Nanobody designs against a helix-turn-helix domain-containing protein

The nanobody covered a mostly helical surface of this helix-turn-helix domain-containing protein, made up of a charged patch and a largely nonpolar stretch near the C-terminus. All structures, and the direction of every binding change, came from computation and were never checked by experiment.

Target sequence: METYNPSTLLDEIQGLREEVRQVADFIKELKREYSVLEEKIELNSSDVMRLLGISKASLARWRDANAVPYRYVSCNHVLYPFKGLYIAVKSGRVTFKGFRRIEALQRLNAYKDGILKGYLGEDAQNLFEEL

Starting nanobody: QVQLAESGGGLVQAGGSLRLSCAASGRTSLIQGMGWFRQAPGKERDFVAGIFWSDGNTYYADSVKGRFTITRDNYKNTLYLQMDSLKPEDTAVYYCKGLVFNLDEVRLEGVWGQGTLVTVSS

Numbering runs sequentially along each chain, not by an antibody scheme. Each design made replacements in the template, the best binder up to that point.

Design 1. F52Y added a hydroxyl to CDR2's Phe52, which lay against target Gly118, Ala124, Leu127 and Phe128. Relative to the template, it left the predicted association about the same and was not kept. Tyrosine retained those contacts and hydrogen-bonded to the Ala124 backbone, perhaps only repaying the cost of taking its hydroxyl out of water.

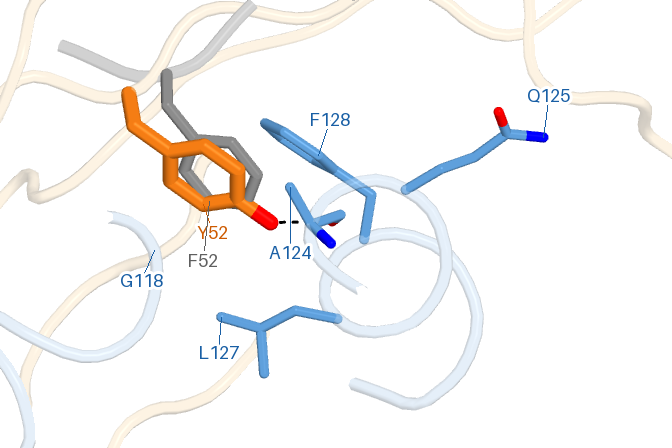
F52Y near target Gly118, Ala124, Leu127 and Phe128, with the old side chain gray, the new one orange and target residues blue. In every panel, a dashed line is a polar contact in that particular model; the text counts only contacts that most of the models share.

Design 2. D104G removed the CDR3 carboxylate that formed a salt bridge with target Arg50. With this replacement, the binder was predicted to bind worse. The complex could not be modelled reliably, but the lost charge pair and glycine's flexibility were both plausible causes.

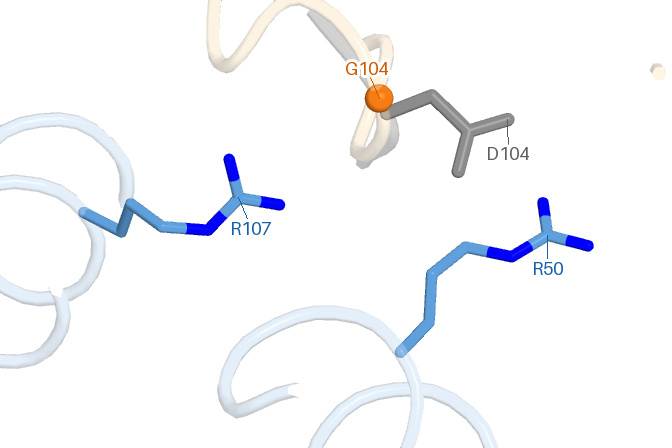
D104G with target Arg50 and Arg107.

Design 3. L99G took away a CDR3 side chain that rested on target Leu127, Phe128 and Leu131. The result was a decline in predicted binding. No dependable structure emerged; glycine presumably left this hydrophobic cluster uncovered.

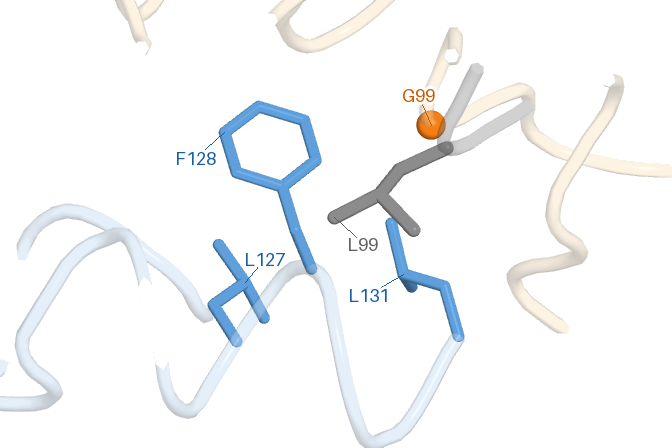
L99G with target Leu127, Phe128 and Leu131.

Design 4. F52Y + D104G changed both the ring beside target Leu127 and Phe128 and the partner of target Arg50. The computed verdict was reduced binding, and the binder's placement was uncertain. The single replacements pointed to D104G as the likely cause, with tyrosine failing to compensate.

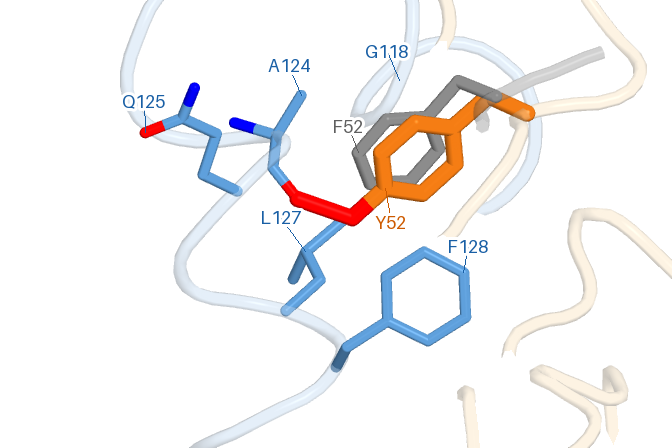
F52Y with target Gly118, Ala124, Leu127 and Phe128.

Design 5. L30T + L103R altered CDR1's Leu30, which grazed target Asp47, and CDR3's Leu103, which lay against target Asp47, Arg50, Leu51 and Tyr111 while its backbone hydrogen-bonded to Arg107. Predicted binding was worse than the template's, with no trustworthy model. Arginine may have fitted poorly in a partly nonpolar site flanked by target arginines, though neither replacement was tested alone.

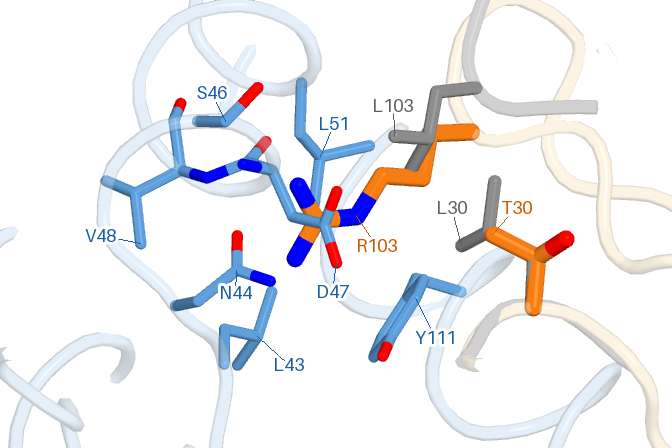
L30T + L103R laid onto the earlier design's pose, near target Asp47, Leu51 and Tyr111.

Design 6. L99A + G110R, both in CDR3, shortened the leucine on target Leu127, Phe128 and Leu131 and enlarged a glycine that just reached Leu131. The pair weakened the predicted association and left the binding geometry unresolved. Too little nonpolar bulk at position 99 would agree with design 3, but the arginine could also have contributed.

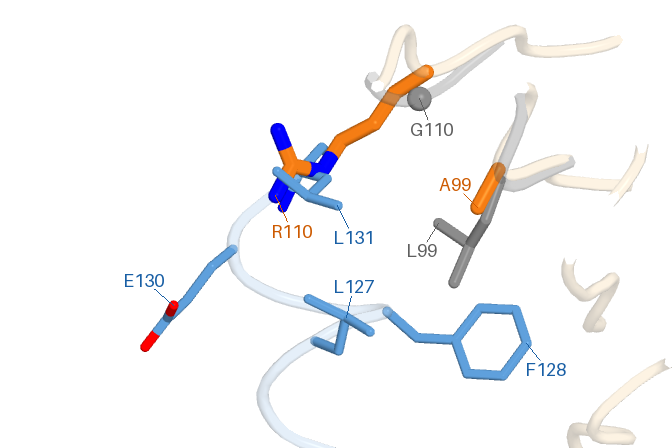
L99A + G110R laid onto the earlier design's pose, near target Leu127, Phe128 and Leu131.

Design 7. L108I moved the branch point of a CDR3 side chain touching target Leu127 and Leu131. The binder was expected to bind worse, and no reliable arrangement was found. Since size and hydrophobicity were preserved, shape probably mattered: isoleucine branches closer to the backbone.

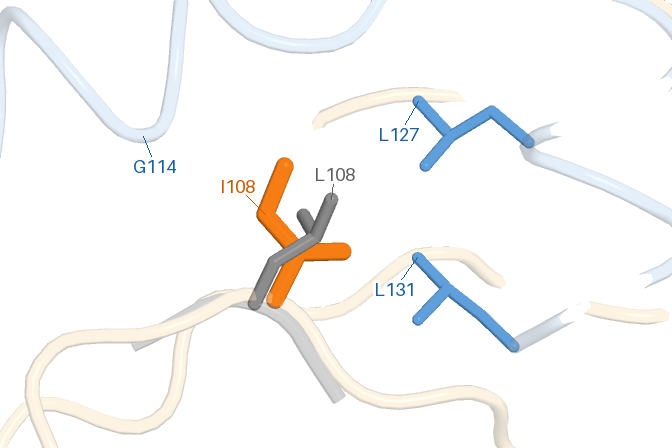
L108I with target Gly114, Leu127 and Leu131.

Design 8. L103V shortened the CDR3 leucine lying among target Asp47, Arg50, Leu51 and Tyr111. What followed was a drop in predicted binding, without a credible model. Taken with design 5, this suggested that the site needed both leucine's reach and its nonpolar character.

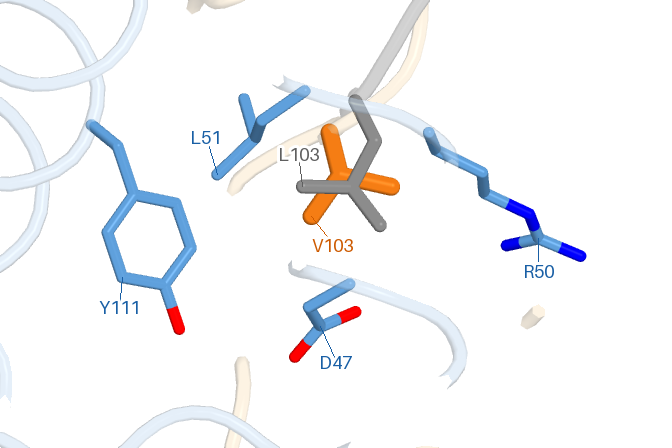
L103V with target Asp47, Arg50, Leu51 and Tyr111.

Design 9. D55N + Y59T changed CDR2's Asp55, which leaned on target Tyr119, and Tyr59, which covered target Ala124. The computed verdict was improved binding, and this design became the template. Asn55 kept its contact and added a hydrogen bond to the Tyr119 backbone, while Thr59 only brushed Ala124 and Gln125. Unlike aspartate, asparagine can donate a side-chain hydrogen bond to a backbone carbonyl. That may have helped, although the two replacements were never separated.

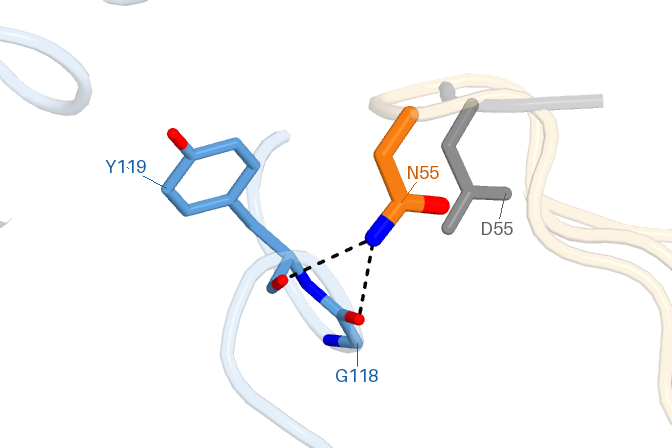
D55N with target Gly118 and Tyr119.

Design 10. S29H enlarged a CDR1 serine that made slight contact with target Asn44 and Asp47. Predicted binding was better than the template's, so the histidine was carried forward. It settled against Asp47 and hydrogen-bonded to it, probably because the longer side chain brought a donor within reach of the carboxylate.

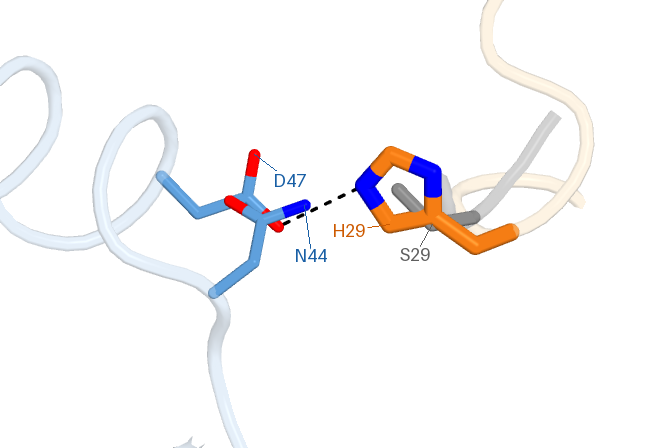
S29H with target Asn44 and Asp47.

Design 11. H29T + Q32L replaced two CDR1 residues, the histidine bonded to target Asp47 and the glutamine against target Ile115. Relative to the template, the pair weakened the predicted association. Leu32 still met Ile115, but Thr29 merely skimmed Asn44 and Asp47, and binder Asn55 lost its packing against target Tyr119. The missing histidine bond was a likely cause, though leucine's share remained unknown.

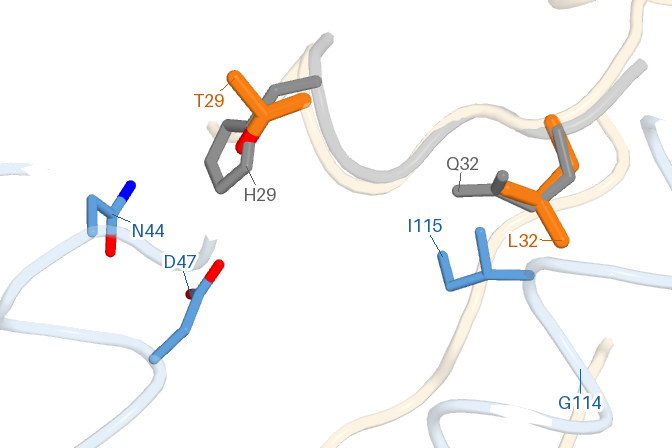
H29T + Q32L with target Asn44, Asp47, Gly114 and Ile115.

Design 12. T59S removed a methyl group from the CDR2 threonine at the fringe of target Ala124 and Gln125. The binder was predicted to bind about equally well, and the template stayed unchanged. Serine lightly touched those residues and Asp123, suggesting that the methyl contributed little.

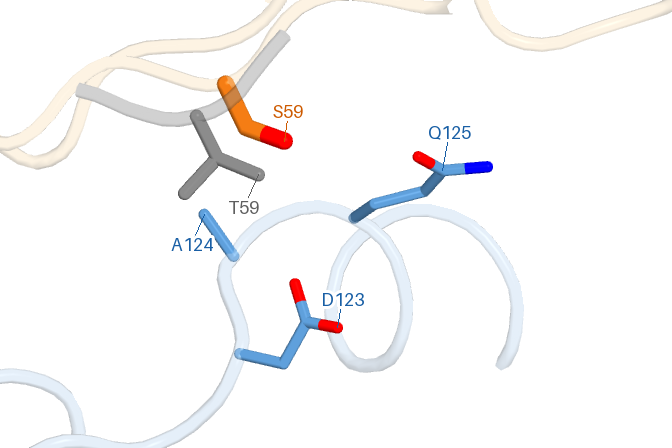
T59S with target Asp123, Ala124 and Gln125.

Design 13. Q32I put a branched, nonpolar residue in place of the CDR1 glutamine against target Ile115. This brought an improvement in predicted binding and became the template. Ile32 contacted both Ile115 and Lys117, and binder Phe52 gained contact with target Gly121. A hydrocarbon side chain probably suited Ile115 and the aliphatic stem of Lys117 better than an amide did.

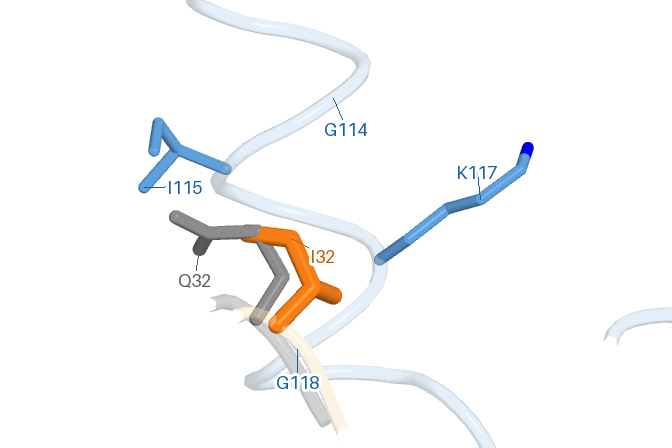
Q32I with target Gly114, Ile115, Lys117 and Gly118.

Design 14. S54P replaced a CDR2 serine that touched target Tyr119 and shared a backbone hydrogen bond with target Gly118. The computed verdict was essentially unchanged binding, so serine stayed. Proline, which has no backbone NH, lost the bond but nestled against both residues, possibly an even trade.

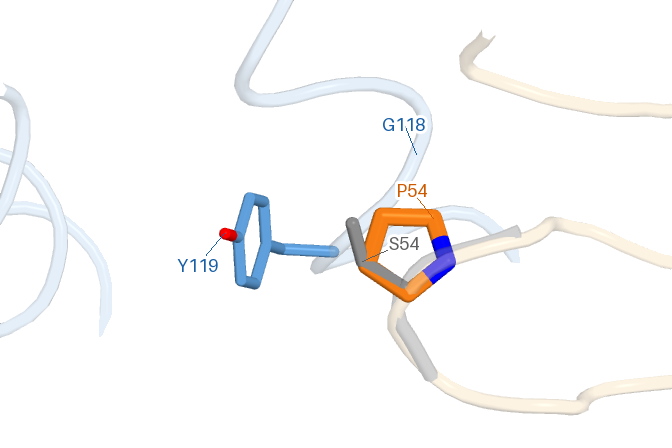
S54P with target Gly118 and Tyr119.

Design 15. D104P + V106G changed CDR3's Asp104, which paired with target Arg50 and bonded to Arg107 through its backbone, and Val106, which sat against target Arg107 and Ala110. Predicted binding was far worse than the template's, and the complex could not be placed with confidence. Losing the carboxylate and the valine while changing the loop's flexibility could explain this, but the effects were inseparable.

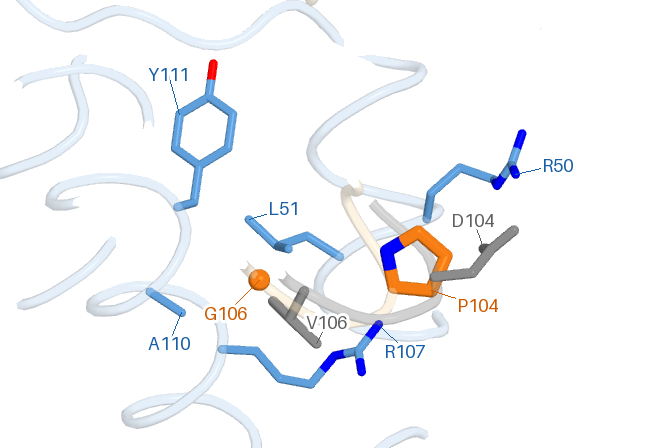
D104P + V106G laid onto the earlier design's pose, near target Arg50, Arg107 and Ala110.

Design 16. I32F + D104G enlarged the CDR1 residue touching target Ile115 and Lys117 and removed the CDR3 side chain paired with target Arg50. Together they greatly weakened the predicted association. Phe32 met Gly114 and Ile115 but no longer Lys117, while Gly104 lost the salt bridge and the backbone bond, only grazing Arg107. D104G had been unfavorable alone and probably accounted for some of the loss; phenylalanine's own effect was not isolated.

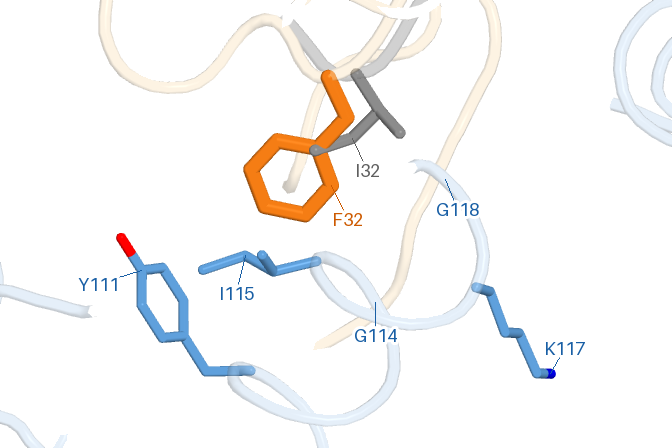
I32F with target Gly114, Ile115 and Lys117.

The best design overall was design 13, carrying S29H + Q32I + D55N + Y59T. It was predicted to bind far better than the starting nanobody, and its interface was modelled with confidence.

Final nanobody: QVQLAESGGGLVQAGGSLRLSCAASGRTHLIIGMGWFRQAPGKERDFVAGIFWSNGNTTYADSVKGRFTITRDNYKNTLYLQMDSLKPEDTAVYYCKGLVFNLDEVRLEGVWGQGTLVTVSS

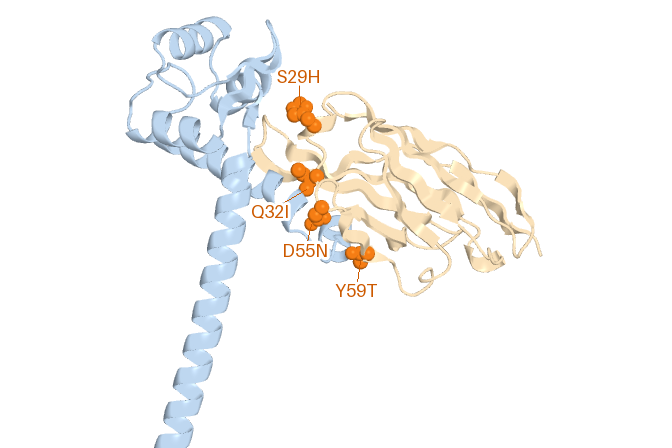
The whole final complex, with the target pale blue, the binder pale orange and side chains that differ from the start as orange spheres.

At the target's charged patch, the predictions favored an acid at binder position 104 for Arg50 and histidine at 29 for Asp47. On the nonpolar surface they favored isoleucine at 32 against Ile115, and leucines at 99 against Leu127, Phe128 and Leu131, at 103 against Tyr111, and at 108 against Leu131. Binder Arg27, Phe37, Phe47, Lys97 and Phe101 also carried the modelled interface but were never varied.

In CDR2, the predictions favored Asn55 with Thr59, which in the final model hydrogen-bonded to the target backbone around Tyr119 and at Ala124, respectively. This loop tolerated tyrosine at 52, proline at 54 and serine at 59. CDR3 was less forgiving, since every design that altered it was predicted to bind worse. The replacements to avoid were those that removed the Asp104 carboxylate or shortened or reshaped its contacting leucines.